# Side-chain changes in a minibinder against a bacterial nucleotide-binding protein

The binder covered a largely helical surface on a nucleotide-binding protein from the Terrabacteria group. That surface ran from a small hydrophobic patch, across an arginine-rich helix, to a strand and further helices bearing leucine and aromatic side chains.

Target sequence: MKAVVNATPLIALSLTGHLDVLSQLFAEVYVPQSVYEEVVTQGRDRPGSSRVKRVDWLKIQQTTLTSPMPALLMGLDVGEQDVILLGQEISADWLIIDERLGRRIAQAMGFRVKGTLGILLIAYQAGLLSQSDAIKAAETLTHSSVRLSSKLLEWFNQQLERE

Starting binder, 86 residues: DEDDSGLSSAERRARFRRQLRSLLKAYKIARRAGDPSAREVYQRMVSLSDEYLASSGNNEDFKAIIRDVFDELDDDDDDDLADFFN

The two are predicted to dock like this:
């Protein structure tokens, strides 16, 4: 299975210490060149970016743009545009996007979409994370500068308690 | 300001916004039902959007319309939950 990952999930998973769950869940993990540069170069002084730079399993790839971009994508920032366009180019199974408009447009285009908390939940259900690891990850994200929905964080914690 | 149909640019904008909203509602219904017509509705949204942008030429206004239409029909919690189980 192939996944294309946006900047926020990369930073968020790195902050939790669980970035490597992506390589455990997916056979191939792609990041658009523009997204990688955003995280590693523009964010080099921020927590999380150094871990993204150090992993060796990320496939950094630039889209070839062989056809005009659909106008519907113009509402998204460049990183989100490139996640979707790269996903089309490589026939990705999953797009990993946290931003609400980006998730909506990707779903409308027929992609399967997960956010950071969705990845952590799948990792927990697959036994890649213990319950305590997943709880700590949610706590880390709640107190971080990464903007995730408080409703989704509450829902995530409830799923962990149902075990 | 007017096209061959006699509509002003403002009237064409309002028509596009209404048509896109209607298609997005139809898409969400078809998608929730697992109806394969959801793909056809998406393709109509793409065609409508490409045609409007080509005629208007105003990228920033177009981006604002797309953002507004998708945000207006947002039911985030249901979509996010479906993502966890699909």
């Amino acid at each position: 299975m192939k996944a294309v990952v946006n900047a926020t999930p990369l930073i968020a998973l790195s902050l939790t210490g669980h970035l490597d769950v992506l390589s455990q869940l997916f056979a191939e993990v792609y990041v658009p060149q523009s997204v990688y540069e955003e995280v590693v170069t523009q964010g080099r002084d921020r927590p999380g970016s150094s871990r993204v730079k150090r992993v060796d399993w990320l496939k950094i790839q630039q889209t070839t743009l062989t056809s005009p971009m659909p106008a519907l994508l113009m509402g998204l920032d460049v990183g989100e545009q490139d996640v979707i366009l790269l996903g089309q180019e490589i026939s990705a199974d999953w797009l990993i996007i946290d931003e609400r408009l980006g998730r909506r447009i990707a779903q409308a285009m027929g992609f399967r979409v997960k956010g950071t908390l969705g990845i952590l939940l799948i990792a927990y259900q697959a036994g890649l994370l213990s319950q305590s690891d997943a709880i700590k990850a949610a706590e880390t994200l709640t107190h971080s500068s990464v903007r995730l929905s408080s409703k989704l964080l509450e829902w995530f914690n409830q799923q962990l308690e149902r075990e | 300001d007017e096209d061959d149909s006699g509509l002003s640019s403002a009237e064409r904008r309002a028509r596009f916004r209404r048509q896109l909203r209607s298609l997005l509602k139809a898409y969400k219904i078809a998608r929730r039902a697992g109806d394969p017509s959801a793909r056809e509705v998406y393709q109509r949204m793409v065609s409508l959007s490409d045609e409007y942008l080509a005629s208007s030429g105003n990228n920033e206004d177009f981006k604002a319309i797309i953002r507004d239409v998708f945000d207006e029909l947002d039911d985030d919690d249901d979509d996010d939950l479906a993502d966890f189980f699909n």

All structures and binding effects here were computational predictions, with no experimental measurements behind them. Each variant was compared with its parent, the best design up to that point.

## Helices 2 and 3 of the binder

Y42F and K63R together were predicted to improve binding. Binder Tyr42 had rested against target Ala108 and Met109, and Phe42 reached Leu72 as well, a nonpolar setting that plausibly had little use for a hydroxyl. Arg63 lay along target Met74 and Gly75, as the lysine had, but added a hydrogen bond to the Met74 backbone. Binder Asp80 and Asp83 also gained salt bridges to target Arg100 and Arg104, respectively. Neither mutation could take sole credit, and the pair became the parent.

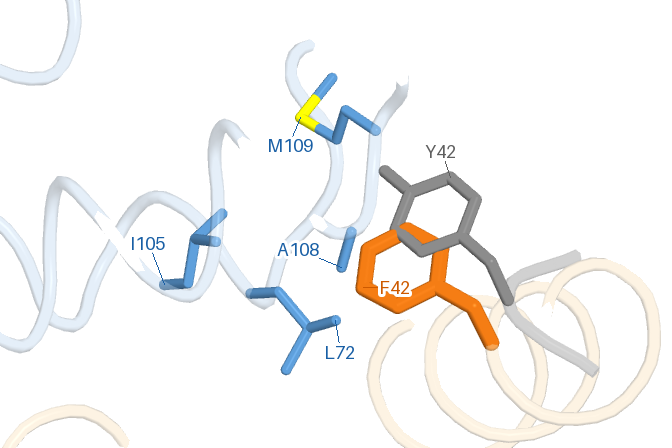
Y42F beside target Leu72, Ile105, Ala108 and Met109, with the old side chain gray, the new one orange and target residues blue. Throughout, dashed lines are the polar contacts of just the one model drawn; the text goes by what most predictions agree on, which may be fewer bonds.

For the F42W, R63H variant, predicted binding weakened. The complex could not be modelled reliably, so there were no new contacts to inspect. Tryptophan may have been too bulky, or histidine too short to reach the target backbone. The parent was kept.

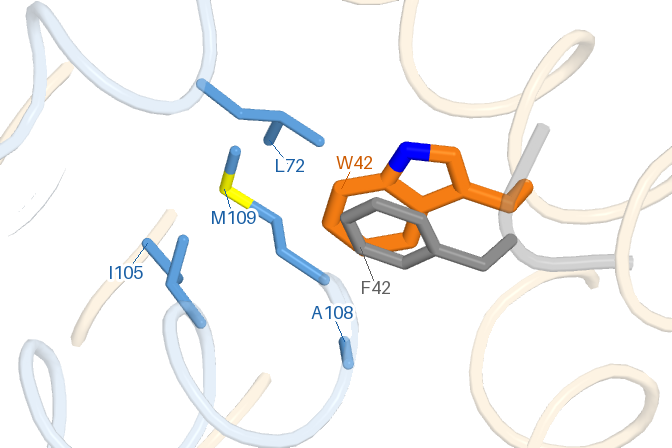
F42W with target Leu72, Ile105, Ala108 and Met109.

Once F62L and A82R were made, the modelled interaction was strengthened. Binder Leu62 touched target Ala71 and Met74 just as phenylalanine had, while position 82 made no lasting contact before or after. Binder Ser49 gained a contact with Ala71, and Leu53 lost one with Met74. A smaller residue at 62 may have let the helices settle differently, though the contacts did not clearly explain the gain. Both mutations were carried forward.

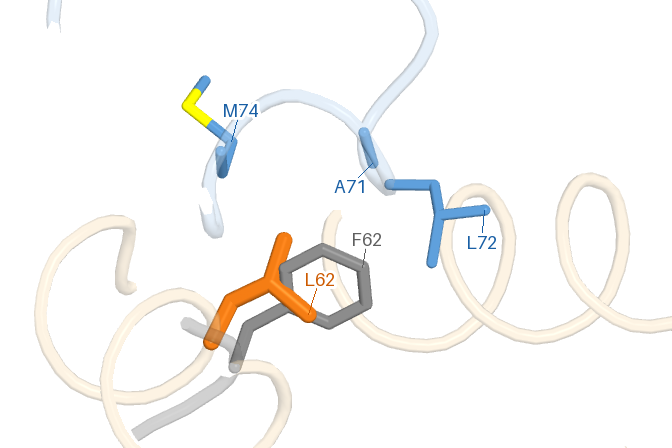
F62L near target Ala71, Leu72 and Met74.

With L62F and I66V applied, binding was expected to be reduced. Binder Phe62 again met target Ala71 and Met74, and Val66 kept the isoleucine's contacts with Leu72 and Gly75. The contact between binder Ser49 and target Ala71 disappeared. The result fitted a preference for less bulk at 62, but trimming residue 66 could equally have loosened the fit. Neither was kept.

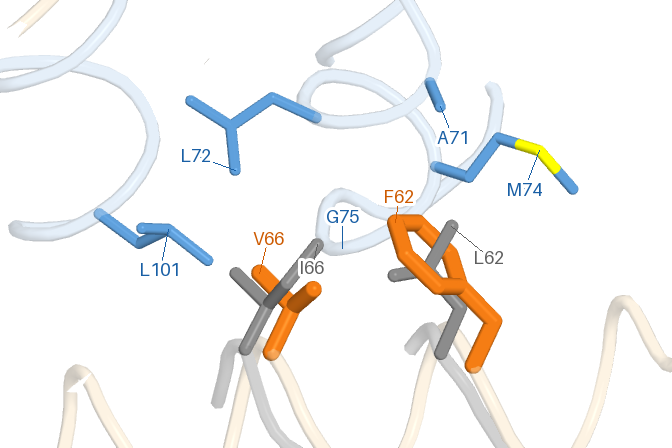
I66V and L62F among target Ala71, Leu72, Met74, Gly75 and Leu101.

The R67Y, F85M variant showed a predicted loss relative to the parent. Binder Arg67 had hydrogen-bonded to the backbone of target Gly75, whereas Tyr67 leaned on Leu101 instead. Phe85 had only grazed target Lys114, and Met85 lay against Trp155. The new nonpolar contacts may not have made up for the missing hydrogen bond, and the pair was dropped.

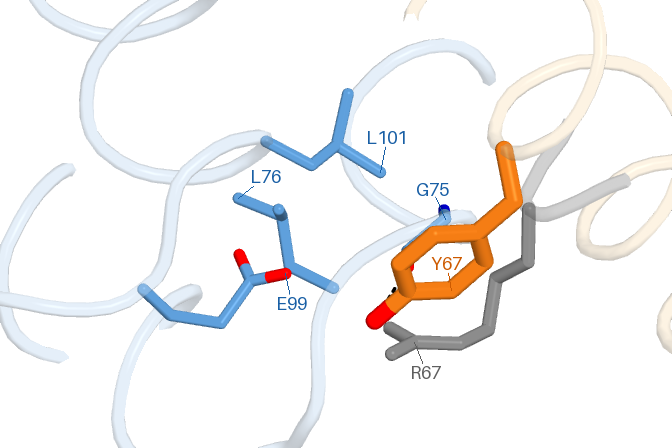
R67Y with target Gly75, Leu76, Glu99 and Leu101.

Given F70M alone, the binder was predicted to bind less readily. Both side chains touched target Leu101, and binder Phe85 even gained contacts with target Leu117 and Gly118, so the contacts did not explain the loss. A rigid ring may have covered the leucine better than a flexible chain. Phe70 stayed.

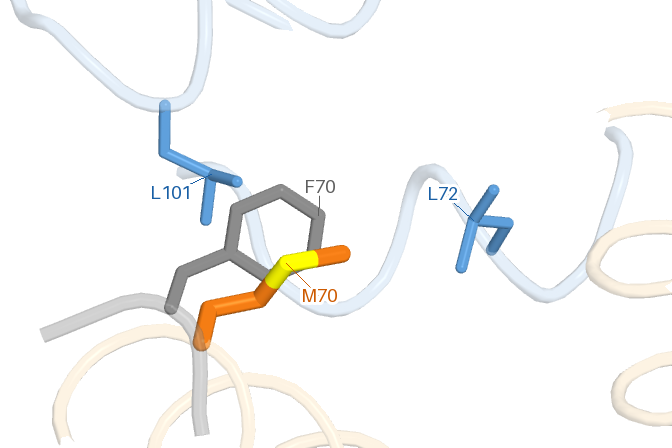
F70M beside target Leu72 and Leu101.

## The binder's C-terminal helix

Making S49A and F84Y would probably improve binding, the calculations indicated. Binder Ala49 kept the serine's contacts with target Ala71 and Leu72, and alanine suits both a helix and nonpolar neighbors. The visible change was at 84, where phenylalanine had offered just a main-chain hydrogen bond to target Lys114. Tyr84 nestled among Arg103, Gly115, Leu117 and Leu152, hydrogen-bonding to Asp98 and to the backbone of Thr116 and Leu117. A pocket with greasy walls and polar partners is a natural home for tyrosine, although this mutation was never tested alone. The pair became the parent.

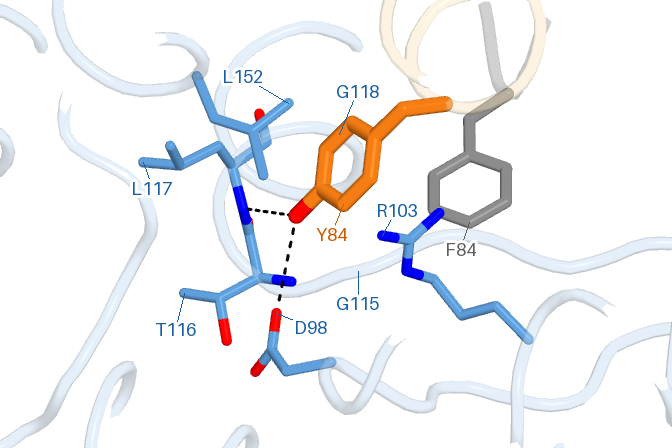
F84Y among target Asp98, Arg103, Gly115, Thr116, Leu117, Gly118 and Leu152.

For the D80Y variant, predicted binding held about level. Binder Asp80 had formed salt bridges with target Arg100 and Arg103. Tyrosine gave these up, stayed against Arg100 and reached Leu152, so added packing apparently offset the lost charge pairing. The parent was unchanged.

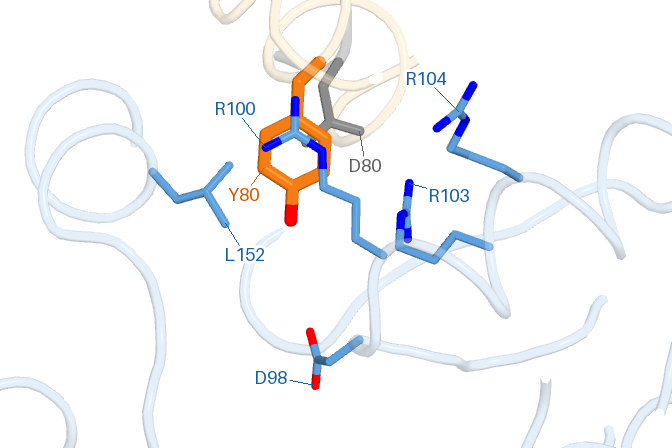
D80Y with target Asp98, Arg100, Arg103, Arg104 and Leu152.

## Around target Ala71 and Met74

Once R31F, L53Y, L62V and D78E were introduced, the computed interaction grew stronger. Binder Tyr53 spanned target Ala71 and Met74, where leucine had touched only Ala71, while Val62 withdrew from Ala71 and kept Met74. The larger ring and smaller neighbor may have complemented each other. Binder Arg31 had brushed target Gln107, but neither Phe31 nor either residue at 78 made a steady contact in this comparison. All four were carried forward, their separate contributions unknown.

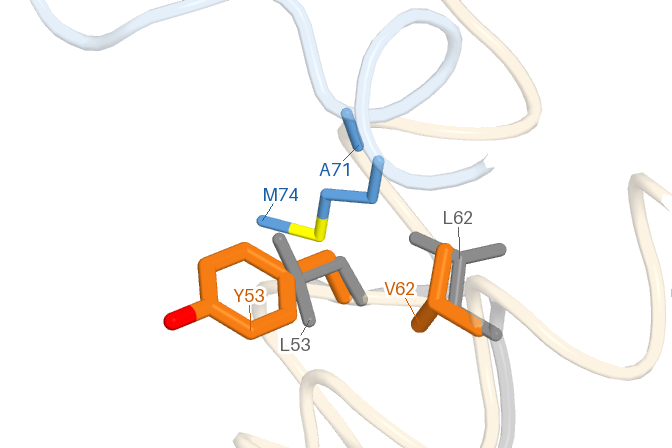
L53Y and L62V next to target Ala71 and Met74.

With R63I and I66S in place, predicted binding fell sharply. Binder Arg63 had hydrogen-bonded to the backbone of target Met74, Gly75 and Leu76. Isoleucine still touched Met74 and Gly75, but its side chain cannot donate hydrogen bonds. Binder Ile66 had covered target Leu72 and Gly75, whereas serine scarcely reached Leu72. Binder Ala49 and Tyr53 also lost Ala71. Removing polar anchoring and hydrophobic filling together probably loosened the whole patch, and the variant was discarded.

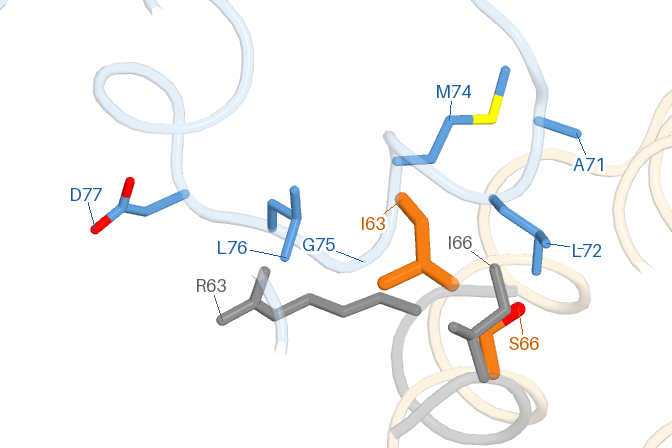
R63I and I66S along target Ala71, Leu72, Met74, Gly75, Leu76 and Asp77.

The D50F, F70I variant came out as a large predicted loss against the parent. No dependable binding geometry emerged. In the parent, binder Asp50 hydrogen-bonded to the backbone of target Ala71, and Phe70 sat against Leu101 and Ile105. Losing either that bond or that ring could have been responsible, and neither mutation was retained.

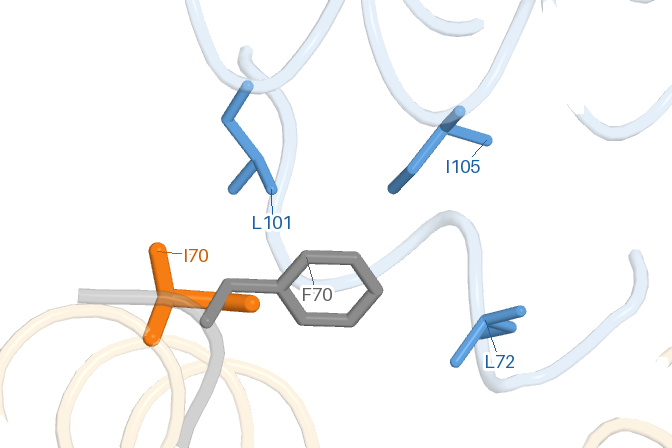
F70I, with the variant laid onto the parent's pose, near target Leu72, Leu101 and Ile105.

Carrying D50F and L81T, the binder was expected to bind far less readily. Binder Thr81 kept the leucine's contacts with target Leu152 and Trp155. Phe50, however, lost the hydrogen bond and made only glancing contact with target Ala71, which binder Tyr53 also released. This threw suspicion on position 50, since an aspartate can accept a hydrogen bond from a backbone NH and a phenyl ring is a poor substitute. The parent stood.

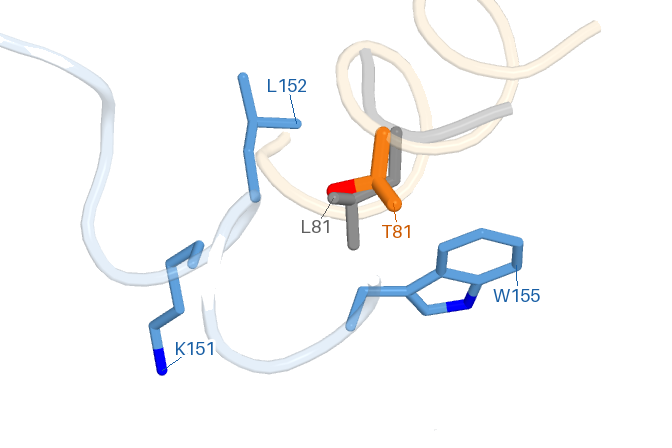
L81T beside target Lys151, Leu152 and Trp155.

Making A54G and E60Q would probably leave binding about the same, according to the model. Neither binder position engaged the target consistently before or after, which fitted the neutral result. They were not adopted.

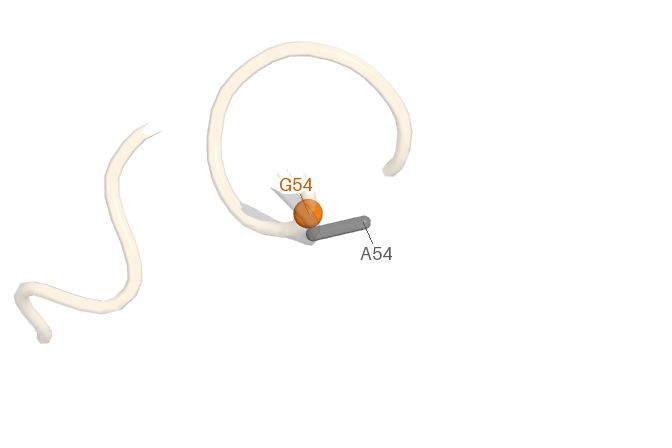
A54G, with no target residue close enough to be drawn.

## The target's arginine-rich helix and the edge near Lys151

For the F70Y variant, predicted binding strengthened. Binder Phe70 had touched target Leu101 and Ile105, while Tyr70 kept only Leu101 and showed no new hydrogen bond. The contacts therefore left the gain unexplained. One possibility was that tyrosine preserved the ring while presenting a more polar tip near the target's charged residues. This variant became the parent.

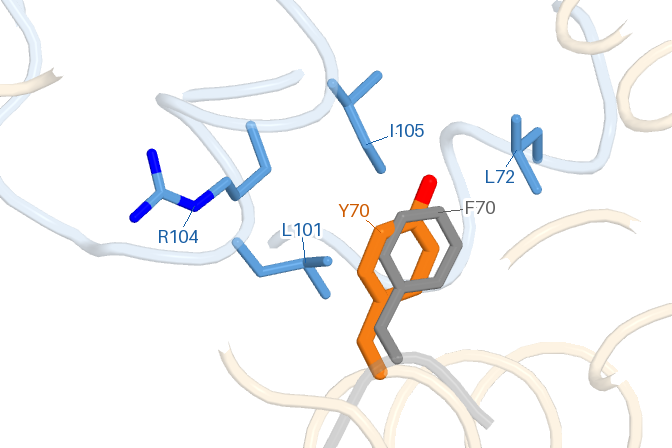
F70Y with target Leu72, Leu101, Arg104 and Ile105.

Once D3L and D77E were made, the modelled interaction was essentially preserved. Binder position 3 had no stable target contact with either residue. Glu77 still lay against target Lys151 but lacked the aspartate's salt bridge, suggesting that this pairing contributed little. The parent was retained.

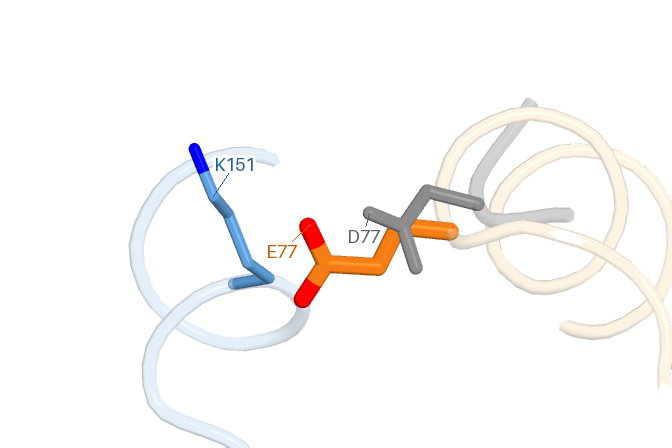
D77E next to target Lys151.

With D80Y and L81A applied, binding was predicted to be maintained. Binder Tyr80 traded salt bridges with target Arg100, Arg103 and Arg104 for contact with Leu152 and a hydrogen bond to the Asp98 backbone. Ala81 kept target Trp155 but lost Leu152. Binder Glu78 picked up Lys151 and Trp155, and Arg82 also met Trp155, perhaps compensating. The pair was not adopted, but tolerance of alanine here made L81T a less likely cause of the earlier large loss.

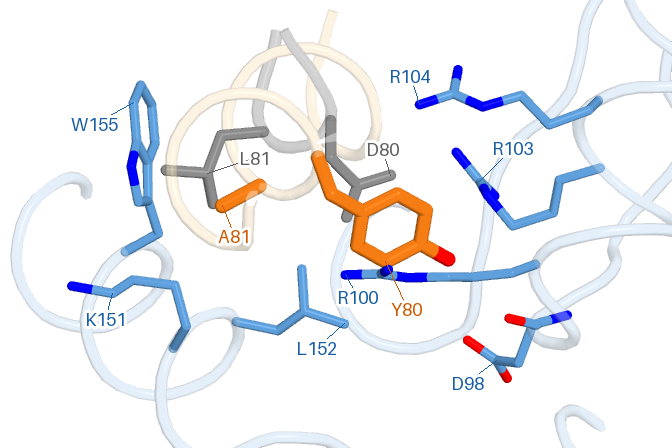
D80Y and L81A among target Asp98, Arg100, Arg103, Arg104, Lys151, Leu152 and Trp155.

The D50L, D77Y variant gave a steep predicted loss relative to the parent. Its placement on the target was too uncertain to interpret. The mutations removed the side chains behind the hydrogen bond to target Ala71 and the salt bridge to Lys151. Since the latter had seemed dispensable, losing binder Asp50 was the likelier cause, though the bulk of Tyr77 could not be excluded. The variant was dropped.

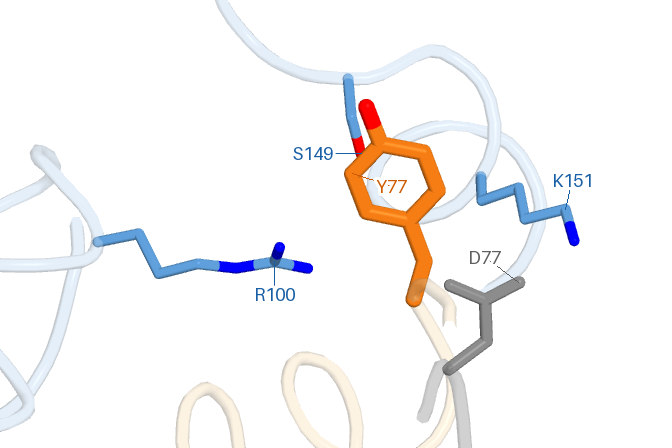
D77Y near target Arg100, Ser149 and Lys151.

## What this target wants from a binder

The best design was the F70Y variant, which had a confidently modelled interface and was predicted to bind far better than the start. Altogether it carried R31F, Y42F, S49A, L53Y, F62V, K63R, F70Y, D78E, A82R and F84Y.

Final sequence: DEDDSGLSSAERRARFRRQLRSLLKAYKIAFRAGDPSAREVFQRMVSLADEYYASSGNNEDVRAIIRDVYDELDDDDEDDLRDYFN

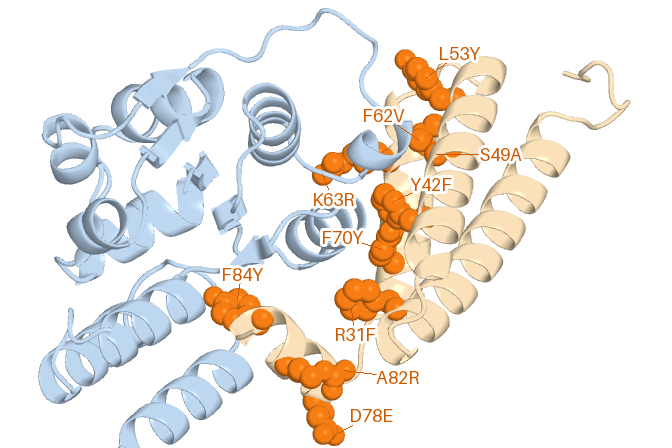
The whole final complex, with the target pale blue, the binder pale orange and side chains that differ from the start shown as orange spheres.

Over target Ala71, Leu72, Met74 and Met109, the predictions favored closely fitted hydrophobic packing from binder Phe42, Ala49, Tyr53, Ile66 and a modest aliphatic residue at 62. They also favored hydrogen bonds to the target backbone from Ala71 to Leu76, supplied by binder Asp50, Arg63 and Arg67. Most of these preferences were inferred from combined mutations.

The best-isolated preference was an aromatic ring at binder position 70 against target Leu101, with tyrosine ahead of phenylalanine and methionine behind. Further along, the models favored binder Tyr84 in the partly polar pocket by target Asp98, with Phe85 beside it covering Leu117, Leu121, Leu152, Trp155 and Phe156. Binder aspartates matched the target's arginines and Lys151, although positions 77, 80 and 81 allowed some substitution.

The predictions argued most consistently against hydrophobic replacements for binder Asp50, since every variant carrying one fared far worse, albeit always with a second mutation. They also discouraged replacing Arg63 or Arg67 with residues that cannot make the same backbone hydrogen bonds, shrinking Ile66, or enlarging Phe42 to tryptophan.